Side-chain replacements in a minibinder against a VanZ family protein

The starting design was an 86-residue minibinder whose two helices, joined by a short loop, lay against a VanZ family protein from Sedimentibacter. All structures and binding outcomes described here came from computation, and none was measured.

Target sequence: MNNKLRITPWLPAAVWMLVIFYLSAQPAFASNSLSRGVTKIIVETIGKVIPLDIEMSTLNDIVSQLNHFVRKFAHFSAYAVLGVLVSYALVKNEIRGKRTIALSLAICITYAVSDELHQLFVPGRGCQLKDVIIDTSGALAGTSIYRAVNILRARH

Starting binder sequence: SARAAFRRFVRAKRRAVKQRKIDVKENRKRILRIIRALRREAKKHGKFGKRIIRFLIRLMKMLMRDEREELEEMMFNLRIFERMAQ

Structure prediction before any mutation:
Amino acid sequence: MNNKLRITPWLPAAVWMLVIFYLSAQPAFASNSLSRGVTKIIVETIGKVIPLDIEMSTLNDIVSQLNHFVRKFAHFSAYAVLGVLVSYALVKNEIRGKRTIALSLAICITYAVSDELHQLFVPGRGCQLKDVIIDTSGALAGTSIYRAVNILRARH
Amino acid sequence: SARAAFRRFVRAKRRAVKQRKIDVKENRKRILRIIRALRREAKKHGKFGKRIIRFLIRLMKMLMRDEREELEEMMFNLRIFERMAQ
């Protein structure tokens, strides 16, 4: 069989890579505003379960501090989605088995490293090895979920 | 020139690191105040509330550690840029 690359299945992964790149190029202020809103909702929901007799200024400080973890989760989630999309493209190009996970992970790690190198030049952002580890963990989760779903669907 | 632009970039990074050091020190004080407030609130709650509040305290401690590690990475990256500039 001629070894012809199918390109259309890569379009979702390519688009998502552009979205990740665009968000990484945003100044830290813009991304903090979005995640802070999410963090505030989480803290307010916890407050309904556990009343805290704490000054509003201290509560706002807690929201500001917890926003750090919301941003880390956003990194994990973005690369989980990328792992799924790359796995999809690989399967459509007839890559099967554990090779799908290995190749998807290699592609996602390469992209994550390039994204971190780009962030060195974005105002207010730096290159952080931890972010590559988080991104790799996300990609592994995404590609693993995709493979598990494919195995289950193949039973039907 | 490209060399002059790169040197301006390195100087901007150096200023950002200096400010980040100050910010991390001040934020540590803020986090410690939050931890003290949470410990006082934990005394007012039963077993379930205490567990959630202690988890929040653990998150605040992890944050202090993460911020210091991020600052150390920024300082390392700055040294690399300084060597590239001269």
């Amino acid at each position: 069989m001629n070894n012809k690359l199918r390109i259309t299945p890569w379009l979702p992964a390519a688009v998502w890579m552009l979205v990740i790149f665009y968000l990484s190029a945003q100044p830290a202020f813009a991304s903090n505003s979005l995640s802070r809103g999410v963090t505030k909702i989480i803290v307010e929901t916890i407050g309904k379960v556990i009343p805290l007799d704490i000054e509003m200024s201290t509560l706002n400080d807690i929201v500001s501090q917890l926003n750090h973890f919301v941003r880390k989760f956003a990194h994990f989630s973005a690369y989980a989605v990328l792992g799924v999309l790359v796995s999809y493209a690989l399967v459509k190009n007839e890559i099967r088995g554990k090779r799908t996970i290995a190749l998807s992970l290699a592609i996602c790690i390469t992209y994550a490293v390039s994204d971190e190198l780009h962030q060195l030049f974005v105002p207010g952002r730096g290159c952080q090895l931890k972010d590559v580890i988080i991104d790799t963990s996300g990609a592994l989760a995404g590609t693993s979920i995709y493979r598990a779903v494919n195995i289950l669907r193949a039973r039907h | 020139s490209a060399r002059a632009a790169f040197r301006r970039f390195v100087r901007a990074k150096r200023r950002a690191v200096k400010q980040r050091k100050i910010d991390v020190k001040e934020n540590r004080k803020r986090i410690l105040r939050i931890i003290r407030a949470l410990r006082r609130e934990a005394k007012k709650h039963g077993k379930f509330g205490k567990r959630i509040i202690r988890f929040l305290i653990r998150l605040m401690k992890m944050l202090m550690r993460d911020e210091r590690e991020e600052l150390e990475e920024m300082m390392f990256n700055l040294r690399i840029f300084e060597r590239m500039a001269q």

Around the binder's loop, its Glu41, His45, Phe48, Ile52 and Ile53 covered the target stretch from Val49 to Ile54. In the middle of the interface, binder Asn27, Arg30, Ile31 and Ile34 from the first helix, with Leu59, Met60, Leu63 and Asp66 from the second, met the helical target surface between Asp61 and Phe69. Toward the binder's termini, its Phe9, Lys13, Glu69, Glu70, Glu73, Asn77 and Phe81 engaged the target between Leu120 and Lys130. Each variant was made from, and compared with, the best design up to that point, called the current lead.

The I31N variant was a poorer predicted binder than the starting design. In the first helix, Ile31 had rested against target Gln65, and asparagine kept that contact while adding a hydrogen bond. However, binder Asn27 lost its own hydrogen bond to the same glutamine, and binder Met60 left target Leu66, although binder Phe48 picked up target Ile50. The new bond thus seemed only to displace an existing one, at the cost of a nonpolar side chain.

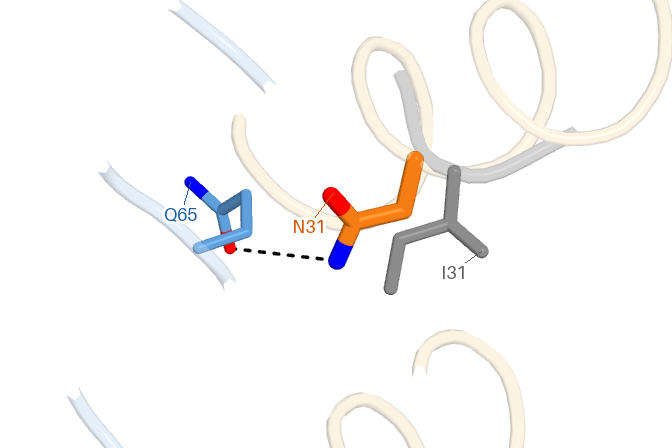
I31N beside target Gln65, with the old side chain in gray, the new one in orange and target residues in blue. In every panel, a dashed line is a polar contact in that particular model; the description keeps to bonds found in a majority of the models.

With M60V/E73Q, predicted affinity fell. In the second helix, Met60 had lain against target Gln65 and Leu66, and Glu73 against target Gln128, but the variant could not be placed reliably on the target. Valine is shorter than methionine and less suited to a helix, which may have mattered, but the two replacements could not be judged separately.

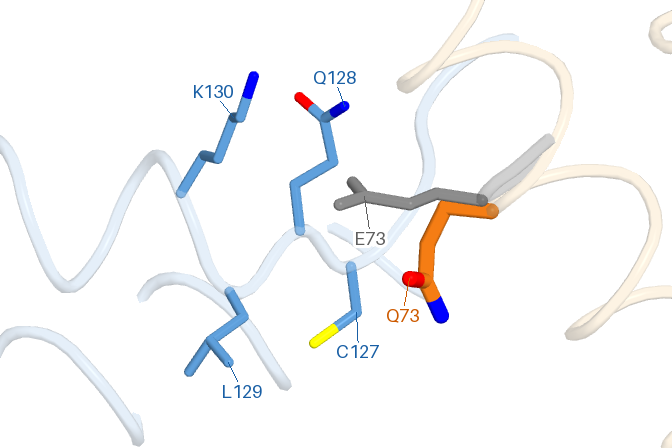
E73Q with target residues Cys127 to Lys130.

Predicted affinity rose with A37V. Alanine at this first-helix position had only grazed target Thr58, whereas valine made firm contact with both Thr58 and Ile54 of the target. The two extra methyl groups probably filled a small gap beside these branched side chains and buried more nonpolar surface. This variant became the current lead.

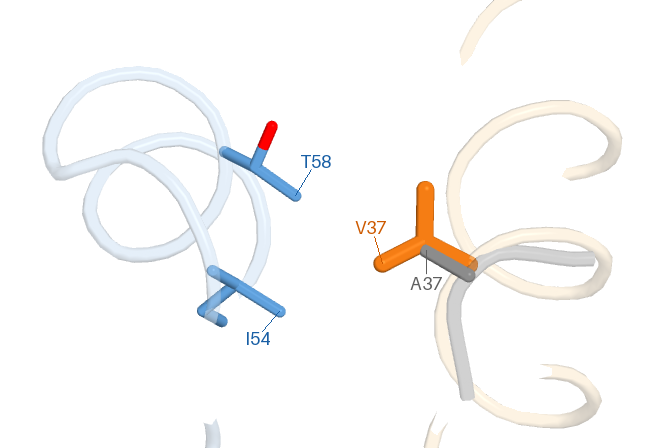
A37V with target Ile54 and Thr58.

One helical turn earlier, I34V was predicted to bind worse. Ile34 had spanned target Asp61 and Ile62, and valine, one carbon smaller, reached only Ile62. Since both side chains are nonpolar and branched, the loss of reach was the likely cause, and isoleucine stayed.

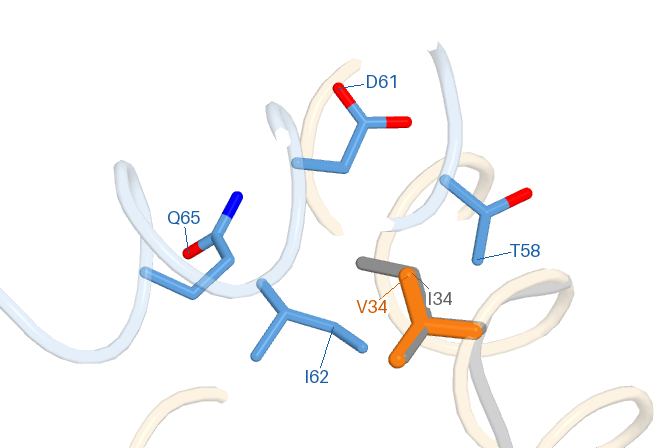
I34V with target Thr58, Asp61, Ile62 and Gln65.

The double replacement L56V/L59N was far inferior by the score. In the second helix, Leu56 had made only marginal contact with target Leu66, while Leu59 had sat against target Leu66 and Phe69. No dependable bound arrangement emerged for the variant. A polar amide would be a poor partner for that hydrophobic pair, although the shortening at position 56 could also have contributed.

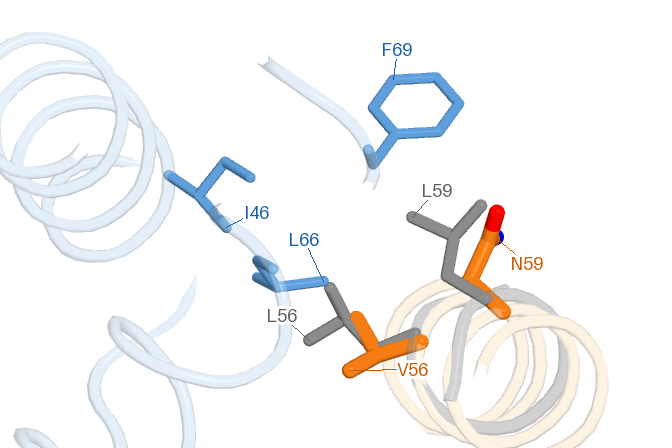
L56V and L59N with target Ile46, Leu66 and Phe69.

F48R left predicted affinity essentially unchanged. Phe48, near the start of the second helix, had leaned on target Val49, and arginine made no lasting contact with the target. This peripheral contact apparently contributed little, perhaps because the position was exposed enough for a charged side chain to turn toward solvent. The current lead was kept.

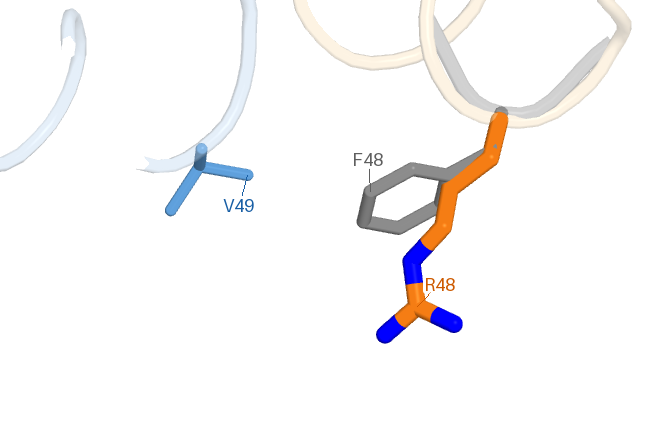
F48R with target Val49.

The E69Q variant was level with the current lead by the score. The salt bridge from Glu69, in the second helix, to target Lys130 gave way to a hydrogen bond with the same lysine. A neutral polar partner seemed sufficient, possibly because binder Asp66 already offered the lysine a negative charge. The replacement was not adopted.

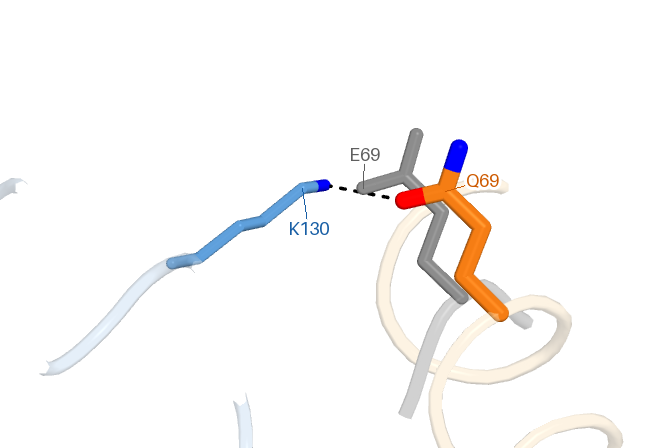
E69Q with target Lys130.

For I34W, predicted affinity decreased sharply. Where isoleucine had fitted against target Asp61 and Ile62, tryptophan left the binder without a credible placement. Its rigid double ring was probably too large for the space between the helices. Taken with the valine result, this suggested that the site had size limits in both directions.

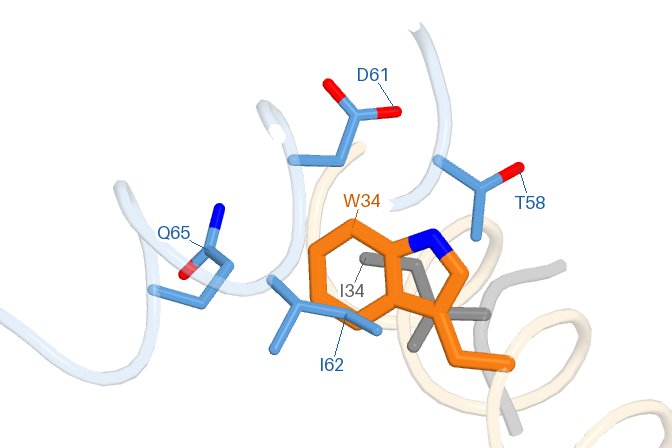
I34W with target Thr58, Asp61, Ile62 and Gln65.

V37K/L59F was a much poorer predicted binder. Val37 had contacted target Ile54 and Thr58, and Leu59 had contacted target Leu66 and Phe69, but the variant's position on the target was too uncertain to assign new contacts. Lysine may have brought a charge into a largely nonpolar spot, or phenylalanine may have crowded the space leucine had filled. Neither replacement was tested alone.

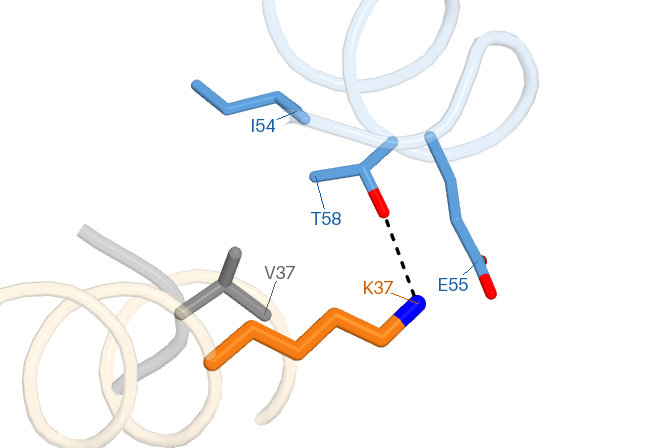
V37K with target Ile54, Glu55 and Thr58.

Predicted affinity increased with E73M/N77Q, both late in the second helix. Methionine lay against target Gln128, as glutamate had. In the current lead, Asn77 had touched only target Leu120. The longer glutamine kept that contact, extended to target Gly126 and Cys127, and formed a hydrogen bond to the Cys127 backbone, a bond that asparagine had also made in the starting design. Better reach into this loop could explain the gain, as could removing a charge from the contact at position 73. The pair entered the current lead together, with their separate contributions unknown.

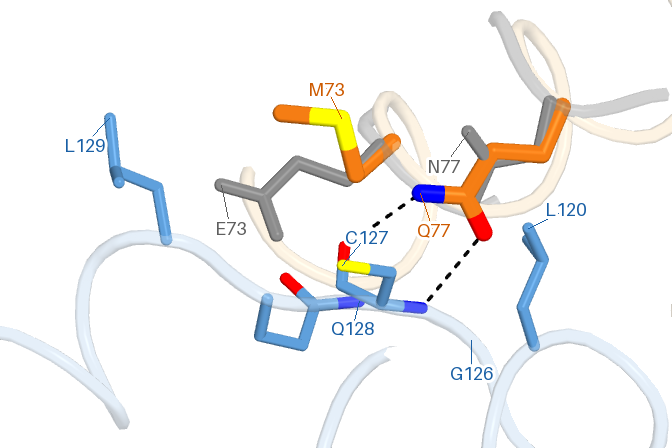
E73M and N77Q with target Leu120 and Gly126 to Leu129.

The L63R variant was predicted to bind much better. Midway along the second helix, Leu63 had touched target Gln65, His68 and Phe69. Arginine gave up Gln65, stayed against both rings, and added a hydrogen bond to His68. Its long aliphatic stem can supply much of leucine's nonpolar contact while its guanidinium group donates hydrogen bonds, a combination that plausibly suited a histidine next to a phenylalanine. Arg63 joined the current lead.

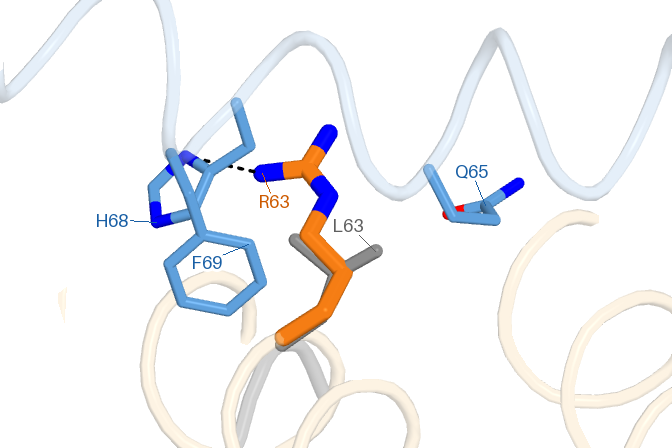
L63R with target Gln65, His68 and Phe69.

I34L made no appreciable difference to predicted affinity. Leucine reached target Asp61 and Ile62 just as isoleucine had, although binder Val37 lost touch with target Ile54. Because these isomers performed alike while valine and tryptophan had fared worse, volume appeared to matter more here than the branching pattern. Ile34 was retained.

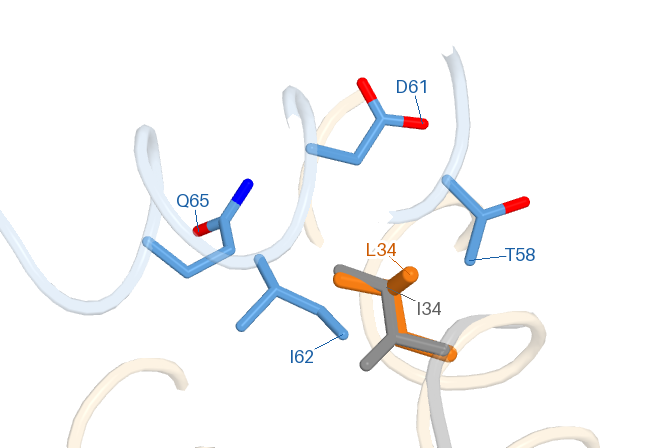
I34L with target Thr58, Asp61, Ile62 and Gln65.

V37M/E41R, toward the end of the first helix, was neither a better nor a poorer predicted binder. Methionine preserved valine's contact with target Ile54. Glu41 had lain along target Leu52, Asp53 and Ile54, hydrogen bonding to the Asp53 backbone despite the nearby like charge. Arginine removed that repulsion and bonded to the backbone of both Leu52 and Asp53, but it packed only against Leu52 and formed no salt bridge. Elsewhere, binder Arg30 left target Asp61, and binder Glu70 lost a salt bridge to target Lys72. Gains and losses may have cancelled, and neither replacement was carried forward.

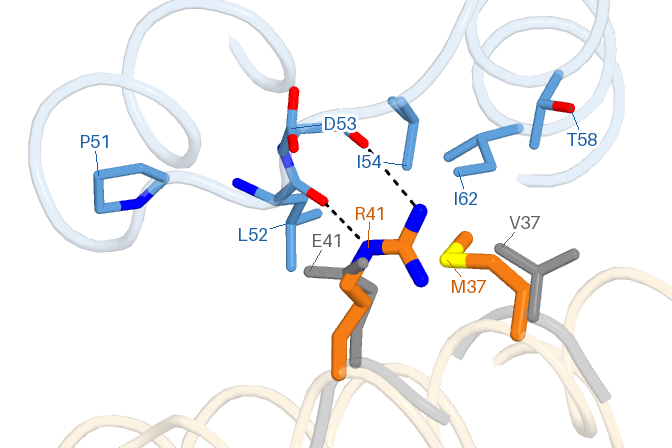
V37M and E41R with target Pro51 to Ile54, Thr58 and Ile62.

With M60Y, predicted affinity fell steeply. Tyrosine kept methionine's contacts with target Gln65 and Leu66, and added both packing against target Ile62 and a hydrogen bond to its backbone. Yet along the first helix, binder Arg30, Ile34 and Val37 lost their contacts with target Asp61, Ile62 and Ile54, respectively. The bulky ring seemed to have pried that helix away, showing how a residue can gain contacts at its neighbours' expense. Methionine remained in place.

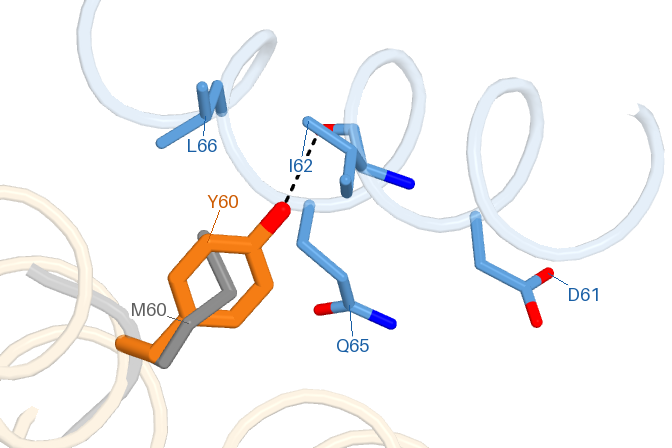
M60Y with target Asp61, Ile62, Gln65 and Leu66.

The G49N variant was comparable to the current lead by the score. Early in the second helix, glycine had scarcely reached target Ile50, and asparagine settled against it. Binder Leu56 also gained contact with target Leu66, while binder Phe48 and Met74 lost target Val49 and Arg125, respectively. Contacts appeared to have been redistributed without net benefit, and glycine was kept.

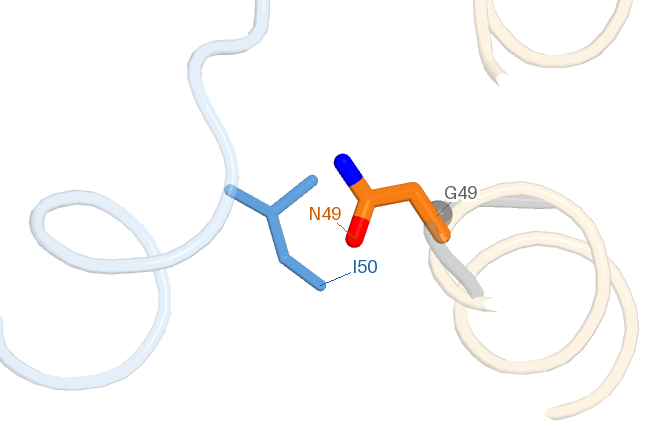
G49N with target Ile50.

N27H was predicted to bind worse than the current lead. Asn27, in the first helix, had hydrogen bonded to target Gln65, whereas histidine found no stable partner on the target. Binder Arg30 also lost target Asp61, and binder Met74 lost target Arg125. The ring probably could not reproduce the geometry of the small amide. Both this variant and I31N lost the bond from position 27 and fared worse, which was consistent with that bond being useful.

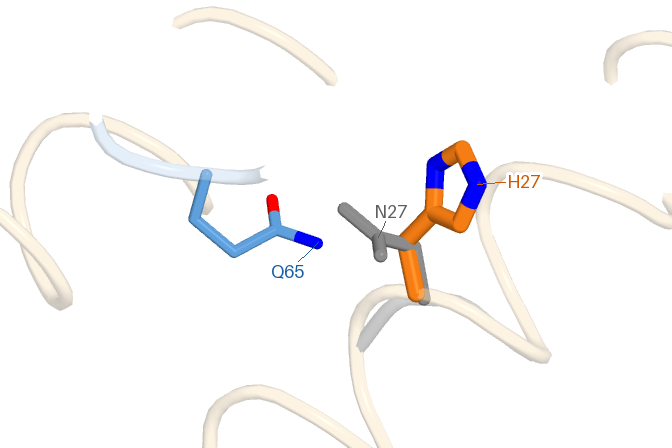
N27H with target Gln65.

The best design overall therefore carried A37V/L63R/E73M/N77Q. It was a far better predicted binder than the starting design, and its interface was modelled with confidence.

Final binder sequence: SARAAFRRFVRAKRRAVKQRKIDVKENRKRILRIIRVLRREAKKHGKFGKRIIRFLIRLMKMRMRDEREELEMMMFQLRIFERMAQ

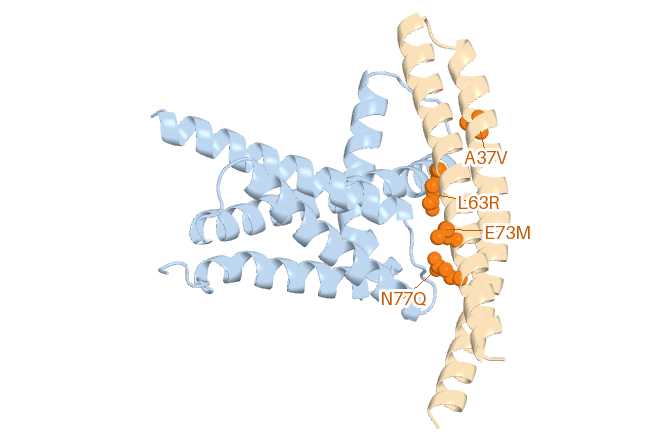
The whole final complex, with the target in pale blue, the binder in pale orange and the side chains that differ from the start as orange spheres.

The predictions favored a binder that fitted closely along the target helix from Thr58 to Phe69 while holding the loops on either side. The clearest preference was for arginine at binder position 63, pairing nonpolar contact with a hydrogen bond at target His68 and Phe69. Around it, they favored isoleucine or leucine at 34 against target Asp61 and Ile62, valine over alanine at 37 beside target Ile54, and flexible methionine at 60. Target Gln65 was best served by asparagine at binder position 27 and isoleucine at 31. Methionine at 73 and glutamine at 77 were favored as a pair against the target loop from Gly126 to Gln128, and leucine at 59 was worth keeping, though it was only ever replaced alongside another residue.

Binder positions 48, 49 and 69 tolerated the replacements tried without predicted gain. The predictions argued against large aromatic rings at 34 and 60, a shorter side chain at 34, and changes that disturbed the hydrogen bond from binder Asn27. An added contact was favored only where the surrounding interface stayed largely intact.